# Interface mutations in a minibinder against a Thermotogae DUF123 protein

The target is a DUF123 domain-containing protein from Thermotogae.

Target sequence: MNKGSYLLILELEDTVVHTAGSKWELSAGYYVYVGSAMGTLTGRLKRHLESKDTTHWHIDHLRPENNMVAAILIPSGRRIEEQLSNFLSSVAEPVRGFGCSDCNAQSNLYRVDQSVLQKVLVQILNMRREDS

Starting minibinder sequence: MKIKIFPDFIVALIKIPKGDKKKRVEETLKAAEEVFKVRKEFGGKPRLPKNIEEFKKAFNESLKEVLQ

Structure prediction before any mutation:
């Protein structure tokens, strides 16, 4: 019930993310992060919104507690994060290799604008029509 | 607009309020939980919008407010 996939919309300034194995240079703008929570969506959203002393996930380096401007919740008993990420790679610039521990997509993070997000909505509706 | 919920459709859009961090977390989670309370009352299954074009228009207007 309280589970499924989600999109976090972040507004970022120019930034550089360093991890032990990776470096990403991000231009200022809007980004969408694709995730899933098969525990609870509200619990996962809380984790992203709260300040954290440690960075377990790549997205933690983007400080979503400070930079998240919106969230899109897609309740479902089925994960669609890989399908959404694959669609996003066809319509938006990926931040290559960002996230991706749970799926085979190019990235969980994509640079977006309103046009891209409108296309994502249409895709979500199409996917949900197939589930009904 | 603080929150836009489409509980009869397969998506909910939540705008994160500006301001104090504790208030941002509290208001956002309250909005998210309200979505699931409403959906539980209707059996927890999403319904497709009857008028997809009106739904797209309303969602796109809400996106403009988010991306300002």
């Amino acid at each position: 019930m309280n589970k499924g996939s989600y999109l976090l919309i972040l507004e970022l300034e120019d930034t550089v993310v360093h991890t032990a194995g990776s470096k990403w240079e991000l231009s200022a703008g809007y980004y969408v992060y694709v995730g899933s929570a098969m525990g609870t969506l509200t619990g996962r959203l809380k984790r992203h919104l709260e300040s954290k002393d440690t960075t377990h996930w790549h997205i933690d380096h983007l400080r979503p507690e400070n930079n998240m401007v919106a969230a899109i919740l897609i309740p479902s008993g089925r994960r669609i994060e890989e399908q959404l990420s694959n669609f996003l790679s066809s319509v938006a610039e990926p931040v290559r290799g960002f996230g991706c521990s749970d799926c085979n997509a190019q990235s969980n993070l994509y640079r977006v604008d309103q046009s891209v997000l409108q296309k994502v909505l249409v895709q979500i509706l199409n996917m949900r029509r197939e589930d009904s | 607009m603080k929150i836009k919920i489409f509980p009869d459709f397969i998506v909910a859009l939540i705008k994160i309020p500006k301001g104090d961090k504790k208030k941002r977390v509290e208001e956002t989670l309250k909005a998210a939980e309200e979505v699931f309370k409403v959906r539980k009352e209707f059996g927890g299954k999403p319904r497709l919008p009857k008028n997809i074009e009106e739904f797209k228009k309303a969602f796109n207007e809400s996106l403009k407010e988010v991306l300002q």

All structures and binding effects described here are computed, not measured.

## Helix 1 and the loop that follows

R39Y, in binder helix 1, ranks higher than the starting design and becomes the incumbent. The original arginine lies near target R128, another positive charge, whereas the tyrosine rests against target M1 and P75. Relief of repulsion and new nonpolar contact may both contribute. The interface also shifts nearby: binder F9 takes over from I10 against target L125 and R128, and binder F55 loses contact with L125.

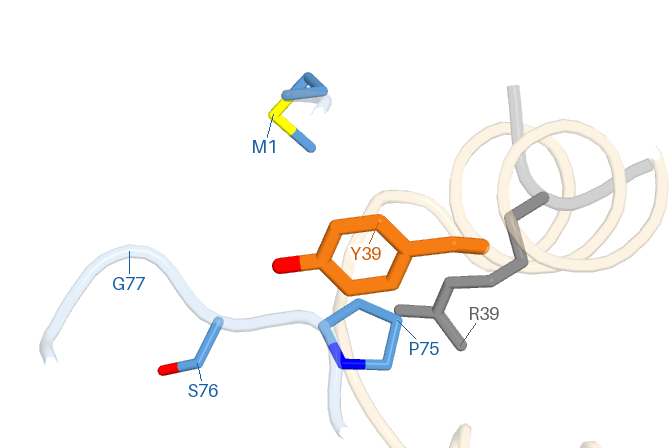
R39Y near target M1 and P75, with the old side chain in gray, the new one in orange and target residues in blue. Each close-up shows one of several predicted models, with close polar atoms joined by dashes; the description keeps to bonds found in a majority of the models.

P46L, in the loop between the binder's helices, is predicted to diminish binding and is dropped. The proline contacts target S132, while the leucine lies against target R128, and binder N60 gains a hydrogen bond to target Q118. These contacts do not explain the decline, although proline's restricted backbone may help shape the loop.

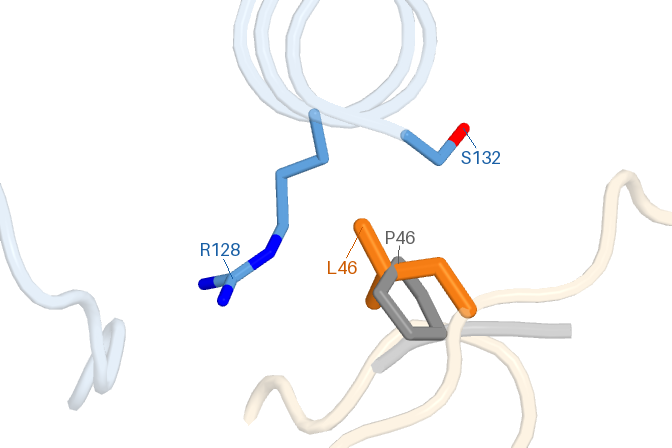
P46L with target R128 and S132.

K21L, early in helix 1, leaves the ranking essentially unchanged, so K21 stays. The lysine forms hydrogen bonds to target S51 and N66. Leucine cannot replace them and only grazes target L49, while binder T28 loses contact with target L45. The lysine's bonds appear to add little, perhaps because water competes for the same groups.

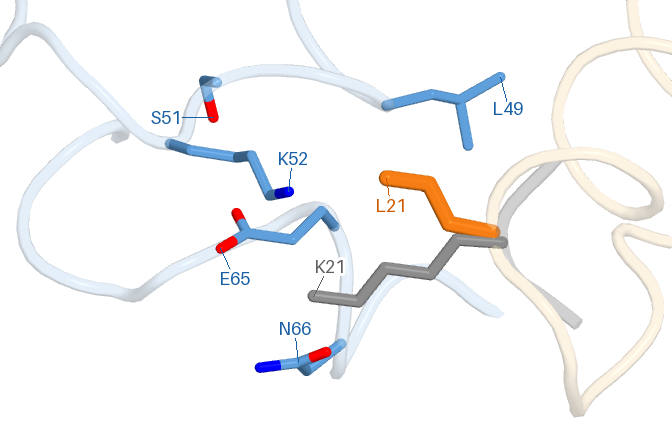
K21L with target L49, S51 and N66.

## Helix 2, its preceding loop and strand 2

The calculation favors I52T, at the start of helix 2, and this variant becomes the incumbent. Both side chains touch target L125. Elsewhere, binder P49 gains a backbone hydrogen bond to target R129, while binder K21 loses its bond to target N66 and binder K56 its contact with target V122. Threonine is smaller and more polar than isoleucine, and it may let the neighboring loop settle against the target.

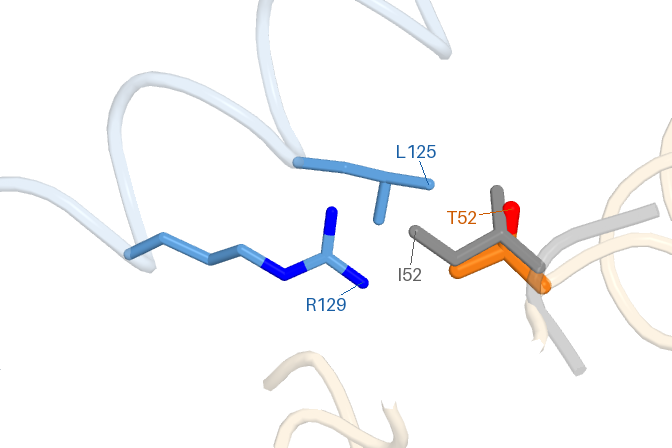
I52T with target L125 and R129.

L48H, in that loop, ranks lower and is discarded. The leucine lies against target R128 and R129, whose long side chains offer nonpolar surface as well as charge. Histidine keeps the R129 contact and hydrogen bonds to target S132, and binder L29 gains contact with target T42. However, the R128 contact disappears, as do the bond from binder P49 to R129 and the contact of binder T52 with target L125. These losses plausibly outweigh the gains.

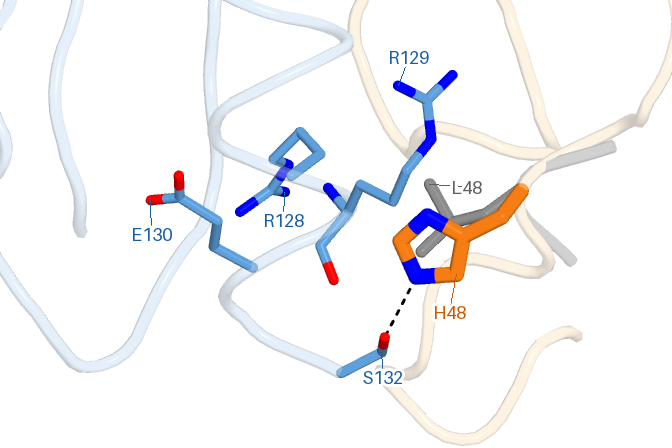
L48H with target R128, R129 and S132.

At the far end of helix 2, L67I makes no clear difference to predicted binding and is not adopted. Leucine contacts target Y30 and Q114 and makes a backbone hydrogen bond to Y30. Isoleucine retains only nonpolar contact with Y30, which seems sufficient this close to the binder's terminus.

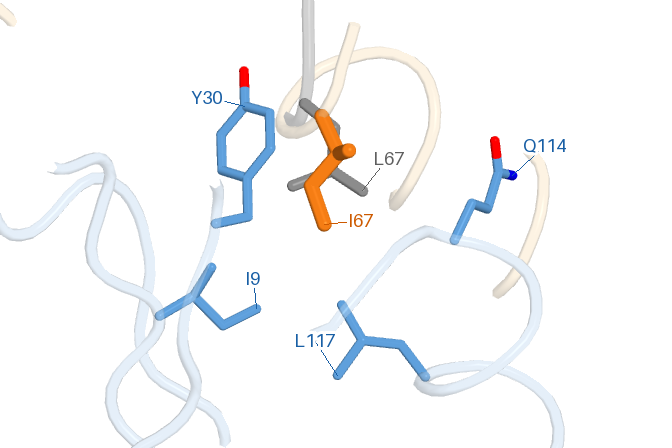
L67I with target Y30, Q114 and L117.

I10F, in binder strand 2, is predicted to boost binding and joins R39Y+I52T in the incumbent. The isoleucine at this stage touches target P75 and makes a backbone hydrogen bond to target R128, and phenylalanine keeps only the bond. Contacts of binder L48 with target R129 and binder L63 with target Q114 are also lost. The contacts do not account for the gain, and any benefit of the larger ring to the binder's own fold is conjecture.

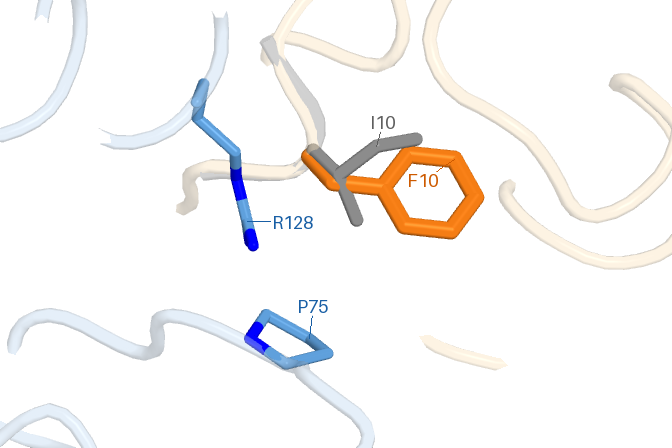
I10F with target P75 and R128.

## The target-facing side of helix 1

With A32H, midway along helix 1, the design is less likely to bind, by the model, and alanine is retained. The alanine only brushes target T42, L45 and L73. Histidine presses against target L41, T42 and L73 and hydrogen bonds to T42. Binder I16 gains contact with target L49, but binder F36 loses L41. The ring may crowd this site or bury polar atoms at a cost that its added contacts do not repay.

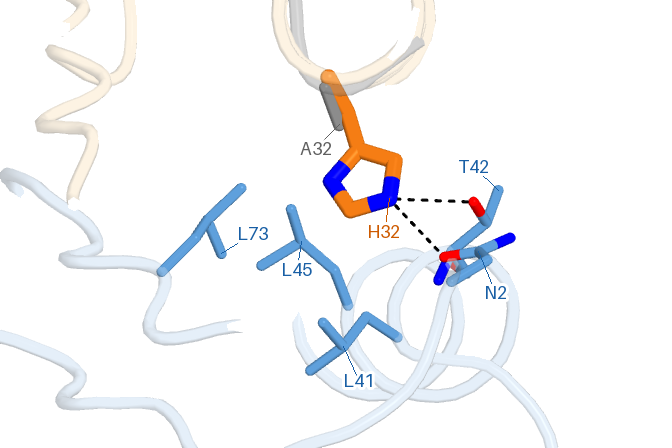
A32H with target L41, T42, L45 and L73.

L29D, a helical turn earlier, ranks level with the incumbent and is not kept. The leucine rests on target K46, while aspartate makes only marginal contact with target T42 and K46 and forms no salt bridge despite its complementary charge. New contacts from binder I16, V25 and A32 to target L49, K46 and T42, respectively, may offset the loss of the leucine.

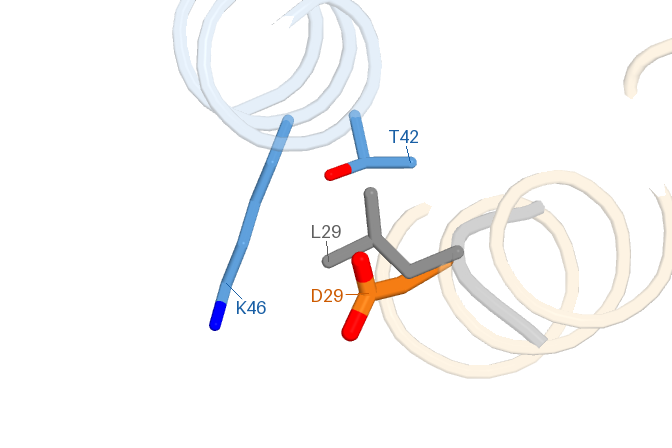
L29D with target T42 and K46.

The calculation is indifferent to K21R, and the incumbent stands. Binder K21 here hydrogen bonds to target S51 and touches target E65, whereas arginine lies along target E50 and S51 without that bond. Together with K21L, this suggests that neither the positive charge nor the hydrogen bond matters much at this position.

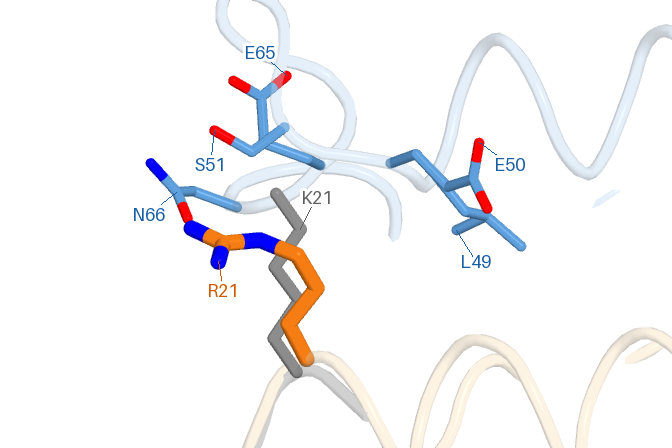
K21R with target E50, S51 and E65.

## Contacts along both helices

V66I, late in helix 2, ranks about the same and is not carried forward. Valine touches target A70, and the longer isoleucine also reaches target V69. Neighboring binder L67 loses contact with target L117, so the extra carbon seems merely to redistribute nonpolar contact.

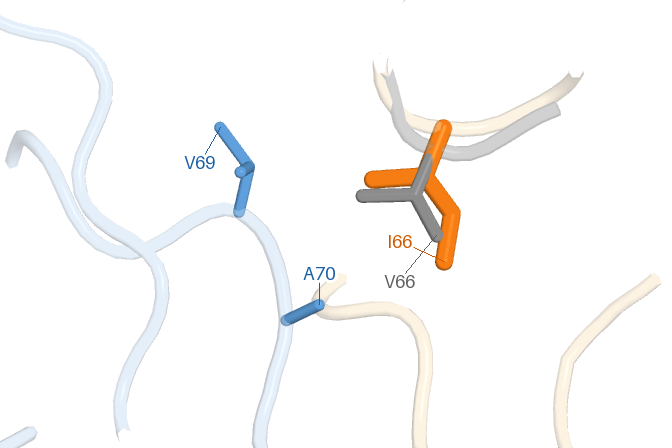
V66I with target V69 and A70.

T52V, back at the start of helix 2, is strongly disfavored by the calculation and is rejected. Valine gives up threonine's contact with target L125 and scarcely reaches target R129. Binder L48 and P49 lose their backbone hydrogen bonds to R129, and L48 shifts its packing from target R128 to R129. New contacts of binder Y39 with target M1 and binder K56 with target V122 do not compensate. Valine resembles threonine in shape but has a methyl in place of the hydroxyl. Since threonine also outranks isoleucine, the hydroxyl, more than small size, probably supports the loop's position against the target.

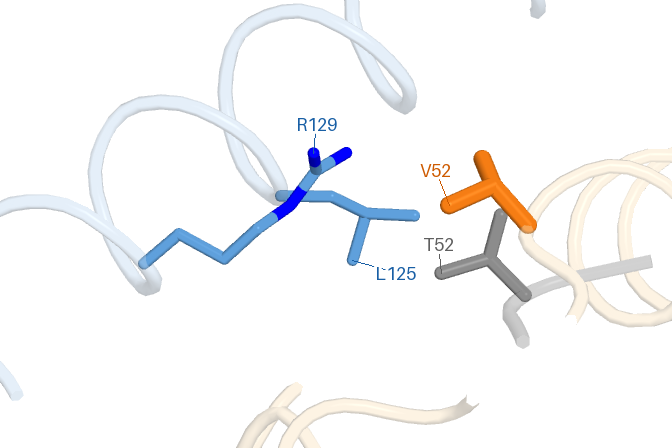
T52V with target L125 and R129.

Predicted binding holds steady with A32S in helix 1, and A32 remains. Serine turns alanine's faint contact with target T42 into a closer one with a hydrogen bond. Binder L29 gains contact with target T42 and L45, while binder T28 loses L45. Serine and histidine both bond to T42 without improving the design, which points to bulk as the likelier problem with histidine.

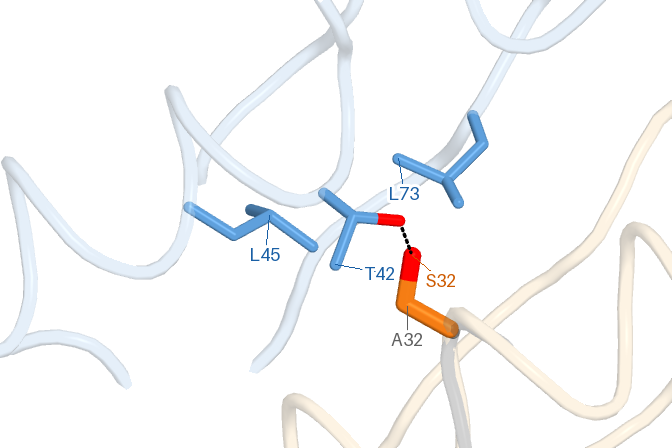
A32S with target T42, L45 and L73.

N60H, in the middle of helix 2, is neither favored nor disfavored and is set aside. Histidine preserves asparagine's backbone hydrogen bond to target Q114 and trades contact with target Q118 for packing and side-chain hydrogen bonding to Q114. Binder K56 gains a backbone bond to Q118 and binder L63 reaches Q114, but binder L67 loses target L117. The richer polar network brings no evident net benefit.

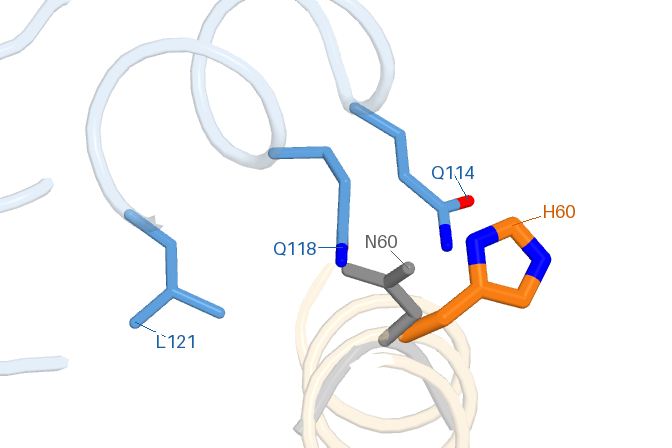
N60H with target Q114 and Q118.

Y39F, in helix 1, ranks alongside the incumbent, which keeps its tyrosine. Either ring rests against target P75, and no other contact changes. The hydroxyl thus appears dispensable, consistent with R39Y acting through the aromatic ring, the removal of positive charge, or both.

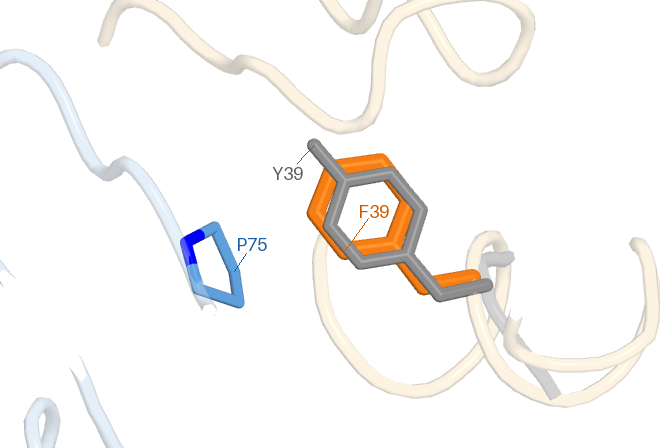
Y39F with target P75.

A32G, also in helix 1, has no appreciable effect on the ranking and is not adopted. Of alanine's light contacts with target T42, L45 and L73, glycine retains only the one with T42. The methyl group seems to contribute little, as glycine, alanine and serine all serve about equally.

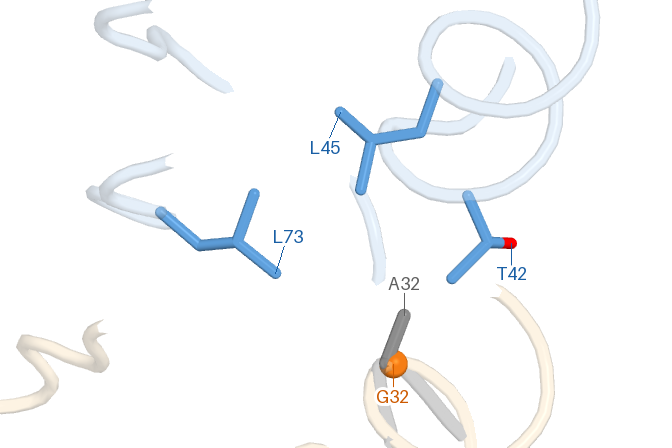
A32G with target T42, L45 and L73.

## The complete interface

The best design overall is I10F+R39Y+I52T. It ranks far higher than the starting design, and its interface is predicted with confidence.

Final sequence: MKIKIFPDFFVALIKIPKGDKKKRVEETLKAAEEVFKVYKEFGGKPRLPKNTEEFKKAFNESLKEVLQ

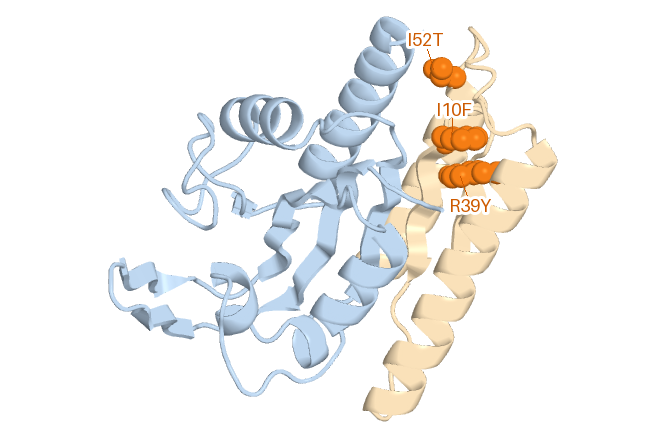
The final complex, with the target in pale blue, the binder in pale orange and the side chains of I10F+R39Y+I52T as orange spheres.

The predictions favor a binder that pairs with the target's strand and covers the nonpolar surface on either side. Binder A12, I14 and I16 form backbone hydrogen bonds with target L73, A71 and V69. In helix 1, binder V25, T28 and F36 cover target L49, L45, L41 and P75, and binder R24 bonds to the target backbone. In helix 2, the hydrophobic F55, F59 and L63 cover target L125, L121, I72 and L117. These positions are not mutated here, so their importance is inferred from the modelled structure.

Among the binder positions tested, the predictions favor an uncharged aromatic ring at 39, phenylalanine over isoleucine at 10, and threonine at 52. They also favor keeping P46 and L48, in the loop that makes backbone hydrogen bonds to target R129, and a small residue at 32. Positions 21, 29, 60, 66 and 67 tolerate the substitutions tried without gaining from them. The calculation disfavors arginine at 39 near target R128, leucine at 46, histidine at 32 or 48 despite its new hydrogen bonds, and isoleucine or valine in place of threonine at 52.